A binder at this site has to satisfy two kinds of chemistry at once. The target, a STAS domain-containing protein from Hymenobacter, presents charged helical side chains beside a tryptophan and a loop with exposed backbone. Charges and backbone groups need polar partners if they are buried, while the tryptophan offers a largely nonpolar face.

Target sequence: MLPESYLLLLTPGPPKDPESALDFSLGCAYRSGKPAVWVDCELVNALSTESTRALWSYHRKLQEEHKQLVVVHASDELKQNLLHWQTGPNLCFAPTLIDAAWHSGLRLVA

Starting binder, a nanobody of 112 residues: EVQLVESGGGLVQAGGSLRLSCVASGITSSLDFMAWYRQPPGNERDWVATIEDDDRFYADSVKGRFTVSRDNAKNTLYLQMNSLEPEDTATYYCWDAEDQIWGQGTLVTVSS

Modelled complex:
Amino acid sequence: MLPESYLLLLTPGPPKDPESALDFSLGCAYRSGKPAVWVDCELVNALSTESTRALWSYHRKLQEEHKQLVVVHASDELKQNLLHWQTGPNLCFAPTLIDAAWHSGLRLVA
Amino acid sequence: EVQLVESGGGLVQAGGSLRLSCVASGITSSLDFMAWYRQPPGNERDWVATIEDDDRFYADSVKGRFTVSRDNAKNTLYLQMNSLEPEDTATYYCWDAEDQIWGQGTLVTVSS
């Protein structure tokens, strides 16, 4: 785990309260001040409408601050679903955490 | 019930400008989170711009040429399109995130 990234591992199932929601976890990652947020989707194949909106919302917020959100280990099905609901600049997808580190490292050189 | 009606489309020469309007009507409506999309002939719908509260976001292909704005007093979302190119030819749709509804679309044709 690189010191310049905040890792979120998504788990299956709907959140039962606001603090379990992806929106809350992304808020914590955003407030951490780290230049990159990695959302690891290895354990999930789909996101709820609410989680999809949250992901796009924080992607837009991070982009405004020249920070990066990387979606890692996303299945083709998940990628297509996220792109269907695009509301911001293109998402960065990485097949592995090593690939996410490559993207994040390039952003940090500047 | 919320309805979105786009207008302002038409035929324009490359390099020209158009302003699209999207009028929201209904018992409850909010312009806090809305977006513009476009569907080129024979292609899938592509994202163009988003307005969320005071923040505005644009697809790379339109950044610097298109501006999204709103007038809450008129319940209207606008898309100002400048320096139009033939690749901008499409049916343009507004979309409301809260109610997840689409307008009917307005056709923009940019001739070379």
């Amino acid at each position: 785990m690189l010191p310049e990234s905040y890792l979120l591992l998504l788990t299956p199932g709907p959140p039962k309260d606001p603090e379990s929601a992806l929106d809350f976890s992304l808020g914590c990652a955003y407030r951490s001040g780290k230049p990159a947020v990695w959302v690891d989707c290895e354990l999930v194949n789909a996101l709820s409408t609410e989680s999809t909106r949250a992901l796009w919302s924080y992607h837009r917020k991070l982009q405004e601050e020249h920070k990066q959100l990387v979606v890692v280990h996303a299945s083709d099905e998940l990628k297509q679903n996220l792109l269907h609901w695009q509301t911001g600049p293109n998402l960065c997808f990485a097949p592995t955490l090593i690939d996410a580190a490559w993207h994040s490292g390039l952003r940090l050189v500047a | 019930e919320v309805q979105l009606v786009e207008s302002g489309g038409g035929l324009v020469q490359a390099g020209g400008s158009l302003r699209l309007s999207c009028v929201a009507s209904g018992i409850t409506s909010s312009l806090d989170f809305m977006a513009w999309y476009r569907q080129p002939p024979g292609n899938e719908r592509d994202w163009v711009a988003t307005i969320e509260d005071d923040d505005r976001f644009y697809a790379d292909s339109v950044k610097g040429r298109f501006t999204v704005s709103r007038d809450n007093a008129k319940n209207t979302l606008y898309l100002q399109m400048n320096s139009l190119e033939p690749e901008d030819t499409a049916t343009y749709y507004c979309w409301d995130a809260e109610d997840q509804i689409w307008g009917q679309g307005t056709l923009v044709t940019v001739s070379s």

Both chains are numbered sequentially, without antibody numbering conventions. All structures and effects on binding come from computational prediction, and none is measured. Each mutant is made from, and compared with, the best design so far, called the parent. Changed residues always belong to the binder, and the residues they contact belong to the target.

## Gln100 to Lys

Gln100, in CDR3, grazes the target's Trp85. The Lys100 form is predicted to grip the target less tightly. It has no reliable pose, so contacts cannot explain the loss.

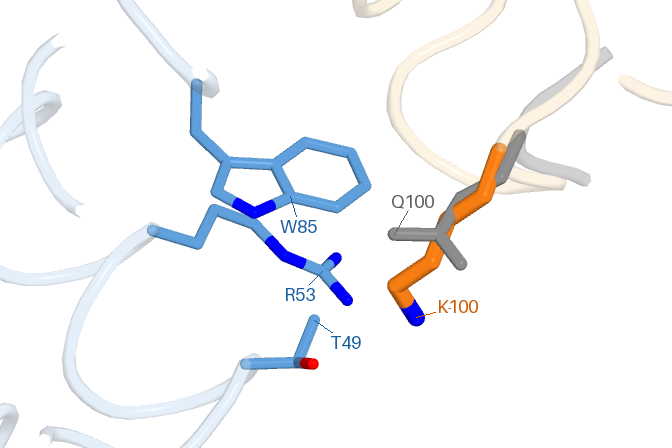
Gln100 to Lys near Thr49, Arg53 and Trp85, with the old side chain gray, the new one orange and target residues blue. These views use one predicted model apiece and draw its polar contacts as dashes; the discussion ignores those that don't recur across predictions.

## Asp55 to Arg, Phe57 to Pro

In CDR2, Asp55 lies near the like-charged Glu64 of the target, and Phe57 rests against Arg60 and Glu64. Against the parent, this mutant loses heavily on predicted affinity. No dependable pose emerges. Arginine could relieve the repulsion, but proline removes the aromatic ring and constrains the backbone, which may outweigh any benefit.

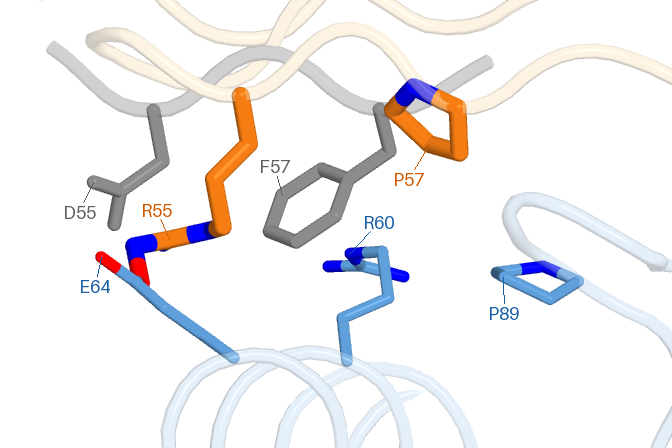
Asp55 to Arg and Phe57 to Pro, with the target's Arg60, Glu64 and Pro89.

## Phe33 to Tyr, Thr50 to Ala

Phe33, in CDR1, lies against the target's Arg53, Arg60 and Thr87, while Thr50, in CDR2, hydrogen-bonds to the Thr87 backbone. Together the changes produce much looser computed binding. The pose is uncertain. Alanine cannot make the side-chain hydrogen bond and tyrosine adds a hydroxyl to accommodate, so either could be responsible.

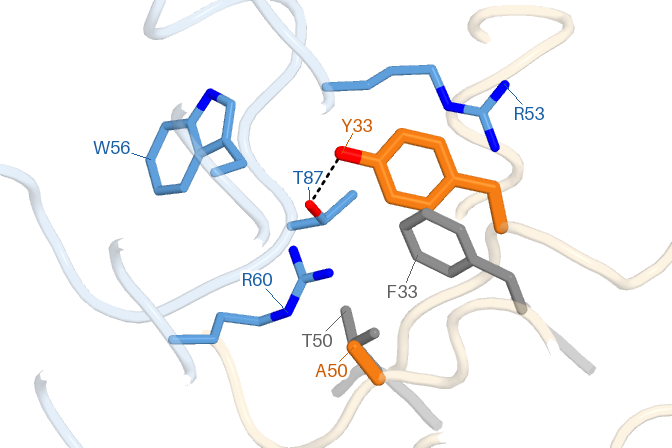
Phe33 to Tyr and Thr50 to Ala, with the target's Arg53, Arg60 and Thr87.

## Phe57 to Asp, Ala97 to Glu

Phe57 covers the target's Arg60 and Glu64, and Ala97, in CDR3, just reaches Arg53. The predicted verdict is a severely impaired binder. It cannot be placed with confidence. Aspartate would put a negative charge near Glu64 where a ring had been, a plausible cost, though the glutamate may contribute too.

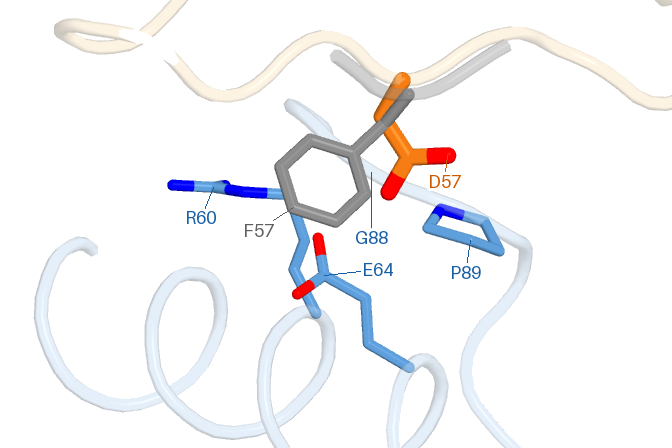
Phe57 to Asp, with the target's Arg60, Glu64 and Pro89.

## Phe33 to Leu

Phe33 contacts the target's Arg53, Arg60 and Thr87. The Leu33 form is predicted to grip more tightly, and it becomes the parent. Leucine only brushes the arginines, so added contact does not explain the gain. A smaller side chain that is still nonpolar may let the surrounding interface settle better.

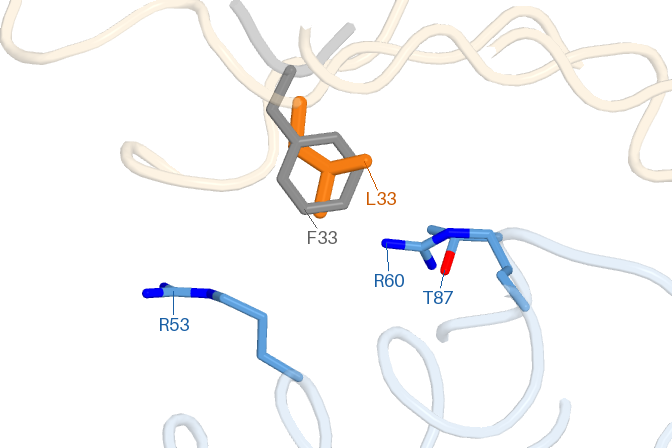
Phe33 to Leu, with the target's Arg53, Arg60 and Thr87.

## Leu33 to Asn, Glu98 to Asp

Leu33 lightly touches the target's Arg53 and Arg60, and Glu98, in CDR3, forms a salt bridge with Arg53. This mutant falls far below the parent in predicted affinity. Its pose is unresolved. Asparagine makes position 33 polar, and the shorter aspartate may fail to reach Arg53, but the effects cannot be separated.

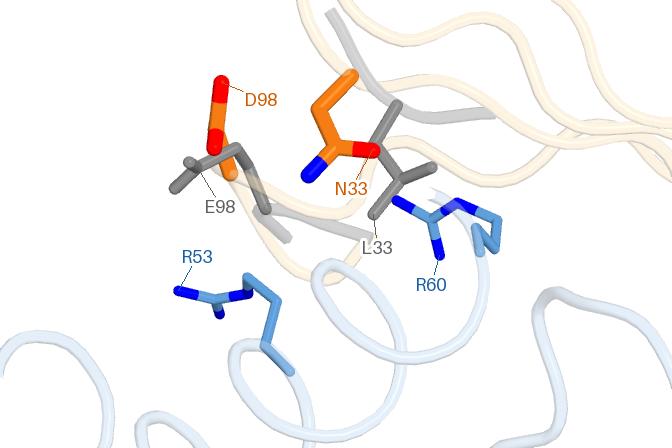
Leu33 to Asn and Glu98 to Asp, with the target's Arg53 and Arg60.

## Gln100 to Lys, with Leu33 present

In the current parent, Gln100 skims the target's Thr49 and Trp85. Lysine here produces looser modelled binding. It packs against both residues and hydrogen-bonds to Thr49, so the contacts do not account for the result. A positive charge in the neighborhood of the target's Arg53 might be the cost in both Lys100 mutants.

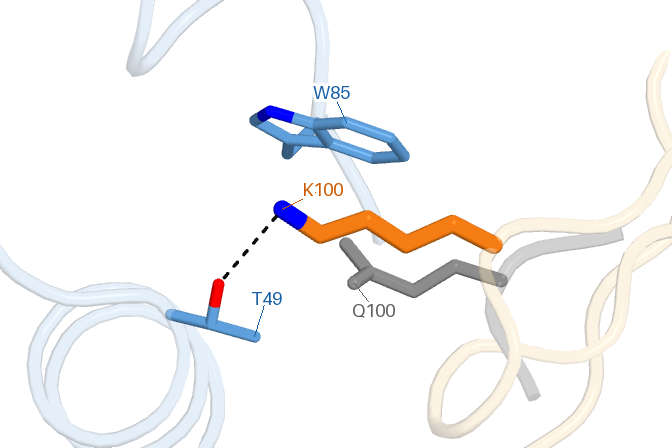
Gln100 to Lys, with the target's Thr49 and Trp85.

## Leu33 to Ser, Trp95 to Leu

Leu33 sits at the edge of the target's Arg53 and Arg60, while Trp95, in CDR3, packs against Trp85 and Thr87. The computed verdict is a greatly weakened binder. No trustworthy pose is found. Both changes shrink nonpolar side chains, probably leaving too little surface to cover this patch.

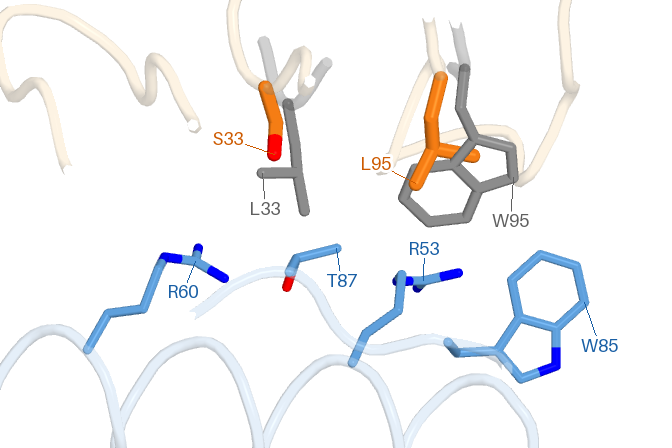
Leu33 to Ser and Trp95 to Leu, with the target's Arg53, Arg60, Trp85 and Thr87.

## Glu52 to Ile

Glu52, in CDR2, hydrogen-bonds to the target's Ser57 and forms a salt bridge with Arg60. The Ile52 form is expected to hold the target less tightly. The pose shifts, and isoleucine lies against Arg53, Trp56 and Ser57. The binder's Asp32 gains a salt bridge with Arg53 and its Leu33 reaches Trp85, while its Trp47 leaves Gln86. These new contacts apparently cannot replace the carboxylate's polar bonds.

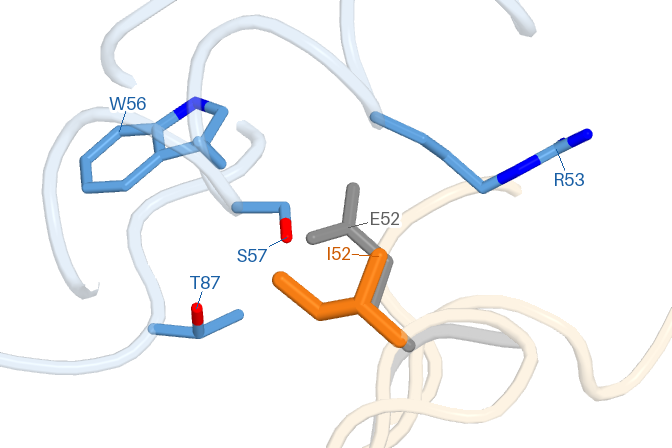
Glu52 to Ile, with the old binder laid onto the new pose beside the target's Arg53, Trp56 and Ser57.

## Glu52 to Trp

The same glutamate links the target's Ser57 and Arg60. Against the parent, the Trp52 mutant loses by a wide margin on predicted affinity. It has no convincing pose. Like isoleucine, tryptophan gives up the salt bridge, and its bulk may be harder to accommodate.

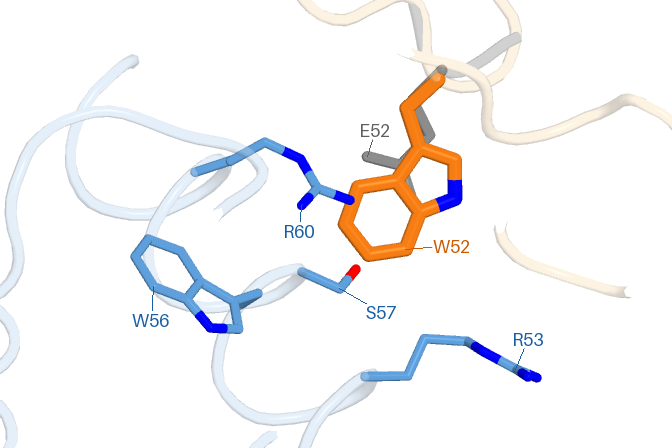
Glu52 to Trp, laid onto the parent's pose beside the target's Arg53, Ser57 and Arg60.

## Glu52 to Ala, Phe57 to Leu

Both old residues engage the target's Arg60, with Glu52 also bonding to Ser57 and Phe57 also touching Glu64. The pair of changes produces far looser predicted binding. The placement is again uncertain. Arg60 would lose its charge partner and its aromatic neighbor together, which may explain the size of the drop.

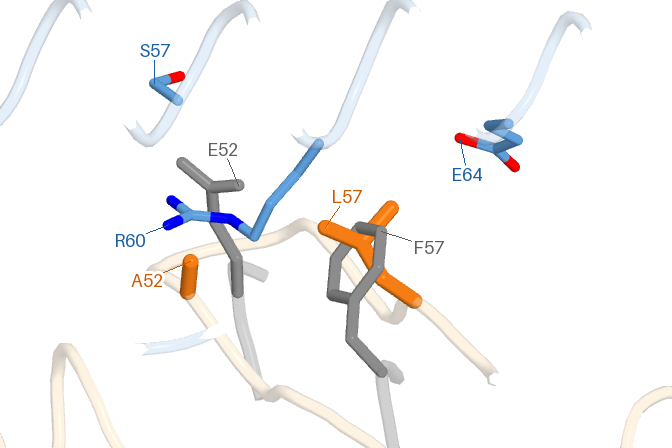
Glu52 to Ala and Phe57 to Leu, with the target's Ser57, Arg60 and Glu64.

## Thr28 to Gly, Ala97 to Pro

Thr28, in CDR1, has no lasting target contact, and Ala97 only grazes the target's Arg53. The predicted verdict is a greatly improved binder, and both changes pass into the parent.

Gly28 also makes no steady contact, but Pro97 packs against Trp85 and Thr87. Elsewhere in the binder, Leu33 now meets Trp85, while Glu52 and the framework residue Lys63 gain salt bridges with the target's Arg53 and Glu64, respectively. Proline's ring suits a tryptophan face and may stiffen CDR3, though neither change is tested alone and glycine could act indirectly.

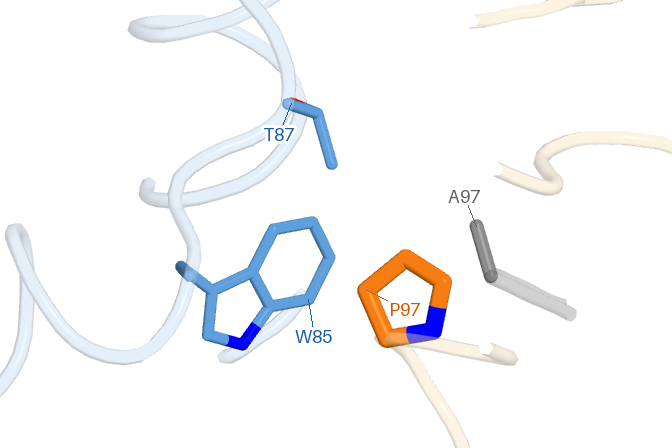
Ala97 to Pro, with the target's Trp85 and Thr87.

## Leu33 to Trp, Asp53 to Arg

Leu33 now rests on the target's Arg53 and Trp85, and the binder's Asp53, in CDR2, lightly touches that same arginine. This double mutant is predicted to grip far less tightly.

Trp33 keeps leucine's partners and adds packing and a hydrogen bond with Thr87, and the binder's Asp32 gains a salt bridge with the target's Arg53. However, the new arginine lies close to that like charge, and the binder's Glu98 loses its packing on Arg53 and Trp85. Repulsion, crowding or both could be at work.

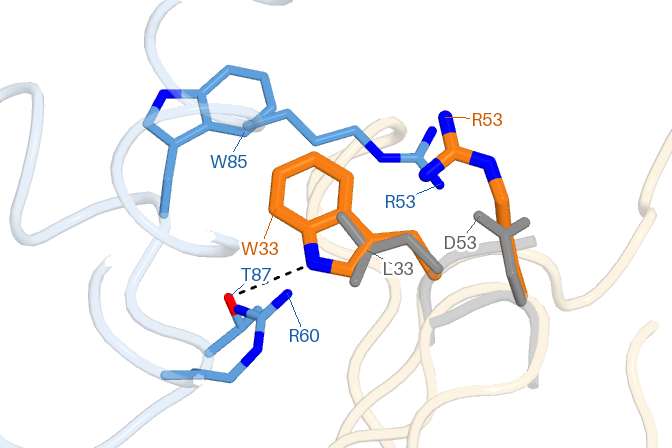
Leu33 to Trp and Asp53 to Arg, with the target's Arg53, Arg60, Trp85 and Thr87.

## Asp99 to Lys

Asp99, in CDR3, makes no persistent contact with the target. The Lys99 mutant roughly ties on predicted affinity, and the parent is kept. Lysine finds no steady partner either, which probably explains why the charge reversal matters so little.

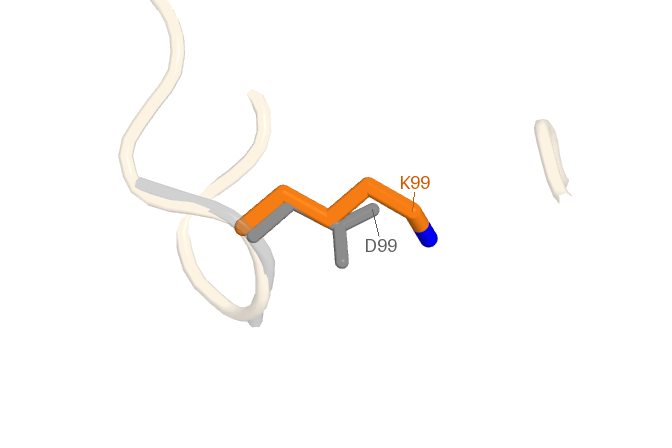
Asp99 to Lys, with no target residue close enough to be drawn.

## Leu33 to Arg, Phe57 to Leu

Leu33 contacts the target's Arg53 and Trp85, and Phe57 spans Arg60, Lys61 and Glu64. These changes produce much looser computed binding. No reliable pose results. Arginine would bring positive charge near the target's arginines, while leucine would offer less flat surface to the helix.

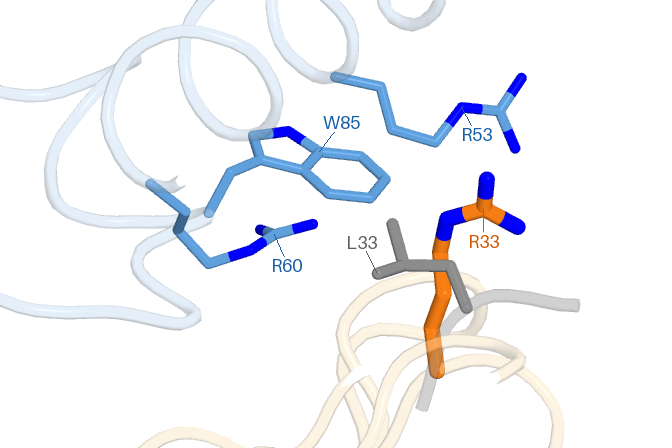
Leu33 to Arg, with the target's Arg53, Arg60 and Trp85.

## Phe57 to Leu

Here Phe57, which lies across the target's Arg60, Lys61 and Glu64, is changed alone. The modelled verdict is an impaired binder.

Leucine keeps Arg60 and Glu64 but exchanges Lys61 for Pro89. The binder's Glu52 gains packing on Arg53, while its Trp95 loses Trp85 and Thr87. The ring therefore seems to help seat the wider interface. Since this loss is milder than the preceding one, Arg33 probably carries a cost of its own.

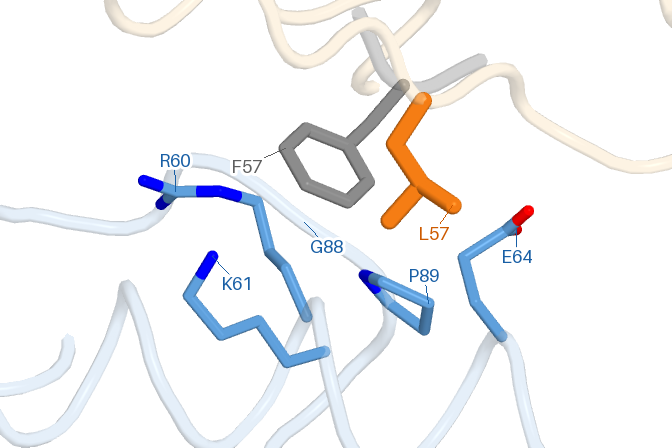
Phe57 to Leu, with the target's Arg60, Lys61, Glu64 and Pro89.

## Pro97 to Arg

Pro97 sits against the target's Trp85 and Thr87. The Arg97 form is expected to grip far less tightly. Its pose cannot be established. A long, flexible cation near the target's Arg53 is probably a poor substitute for a compact nonpolar ring.

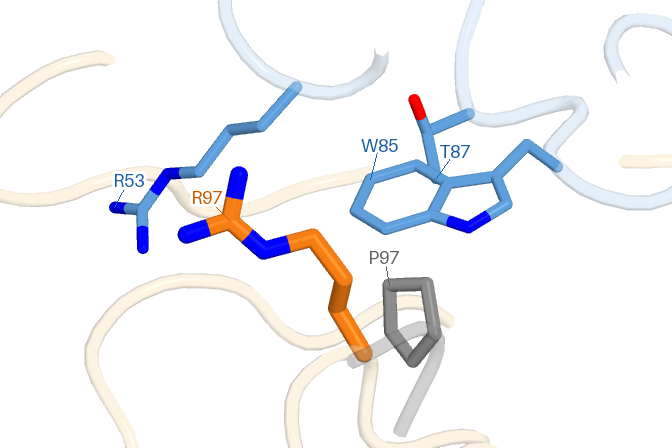
Pro97 to Arg, laid onto the parent's pose beside the target's Arg53, Trp85 and Thr87.

## Leu33 to Phe

This change restores the starting residue where Leu33 touches the target's Arg53 and Trp85. Against the parent, the Phe33 mutant loses on predicted affinity. Phenylalanine keeps both partners and adds Thr87, and the binder's Glu52 gains packing on Arg53. Leucine thus prevails in both backgrounds while touching less, suggesting that fit matters more here than extent of contact.

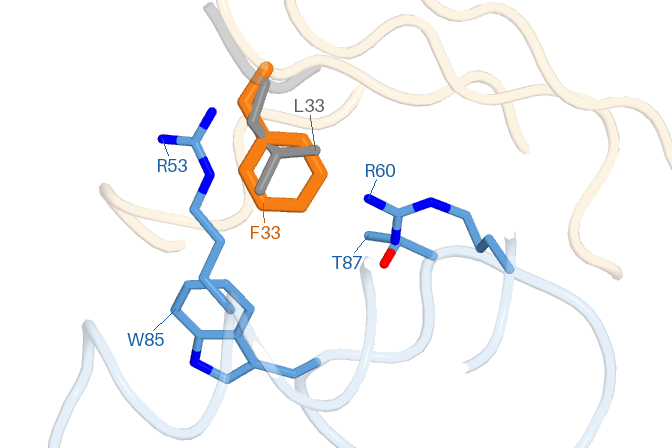
Leu33 to Phe, with the target's Arg53, Arg60, Trp85 and Thr87.

## The design and its site

The best design carries Thr28 to Gly, Phe33 to Leu and Ala97 to Pro. It is predicted to bind far better than the starting nanobody, with moderate confidence in the modelled interface.

Final sequence: EVQLVESGGGLVQAGGSLRLSCVASGIGSSLDLMAWYRQPPGNERDWVATIEDDDRFYADSVKGRFTVSRDNAKNTLYLQMNSLEPEDTATYYCWDPEDQIWGQGTLVTVSS

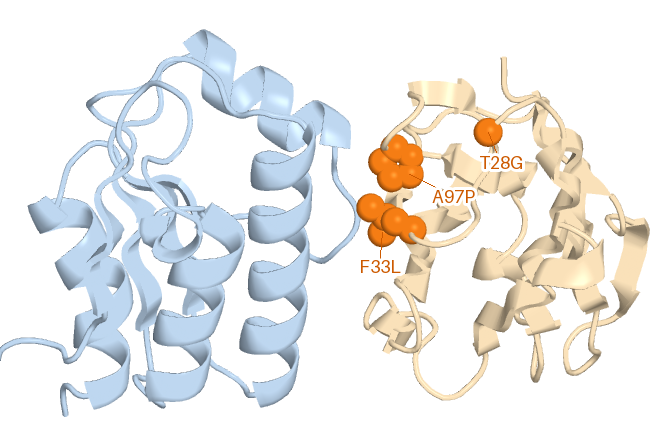
The final complex, with the target pale blue, the binder pale orange and side chains that differ from the start as orange spheres.

Along the target's charged helix, the predictions favor complementary charges and an aromatic cover. The binder's Glu52 pairs with Arg53 and Arg60 and bonds to Ser57, its Glu98 pairs with Arg53, and its Lys63 with Glu64. Phenylalanine at binder position 57 lies across the helix and outperforms leucine.

Around the target's Trp85 and Thr87, the predictions favor fitted nonpolar side chains: leucine at binder position 33, tryptophan at 95 and proline at 97. The binder's Tyr37 and Thr50 hydrogen-bond to the backbone of Gln86 and Thr87, respectively, and its Trp47 covers Thr87, Gly88 and Pro89. Support is firmest for Leu33, Glu52, Phe57 and Pro97, since each is tested by a single change.

The predictions disfavor losing the carboxylate at binder position 52 or the ring at 57, enlarging 33 to an aromatic, and placing positive charge near the target's Arg53, as at 97 or 100. Position 99, which makes no steady contact, appears to tolerate either charge.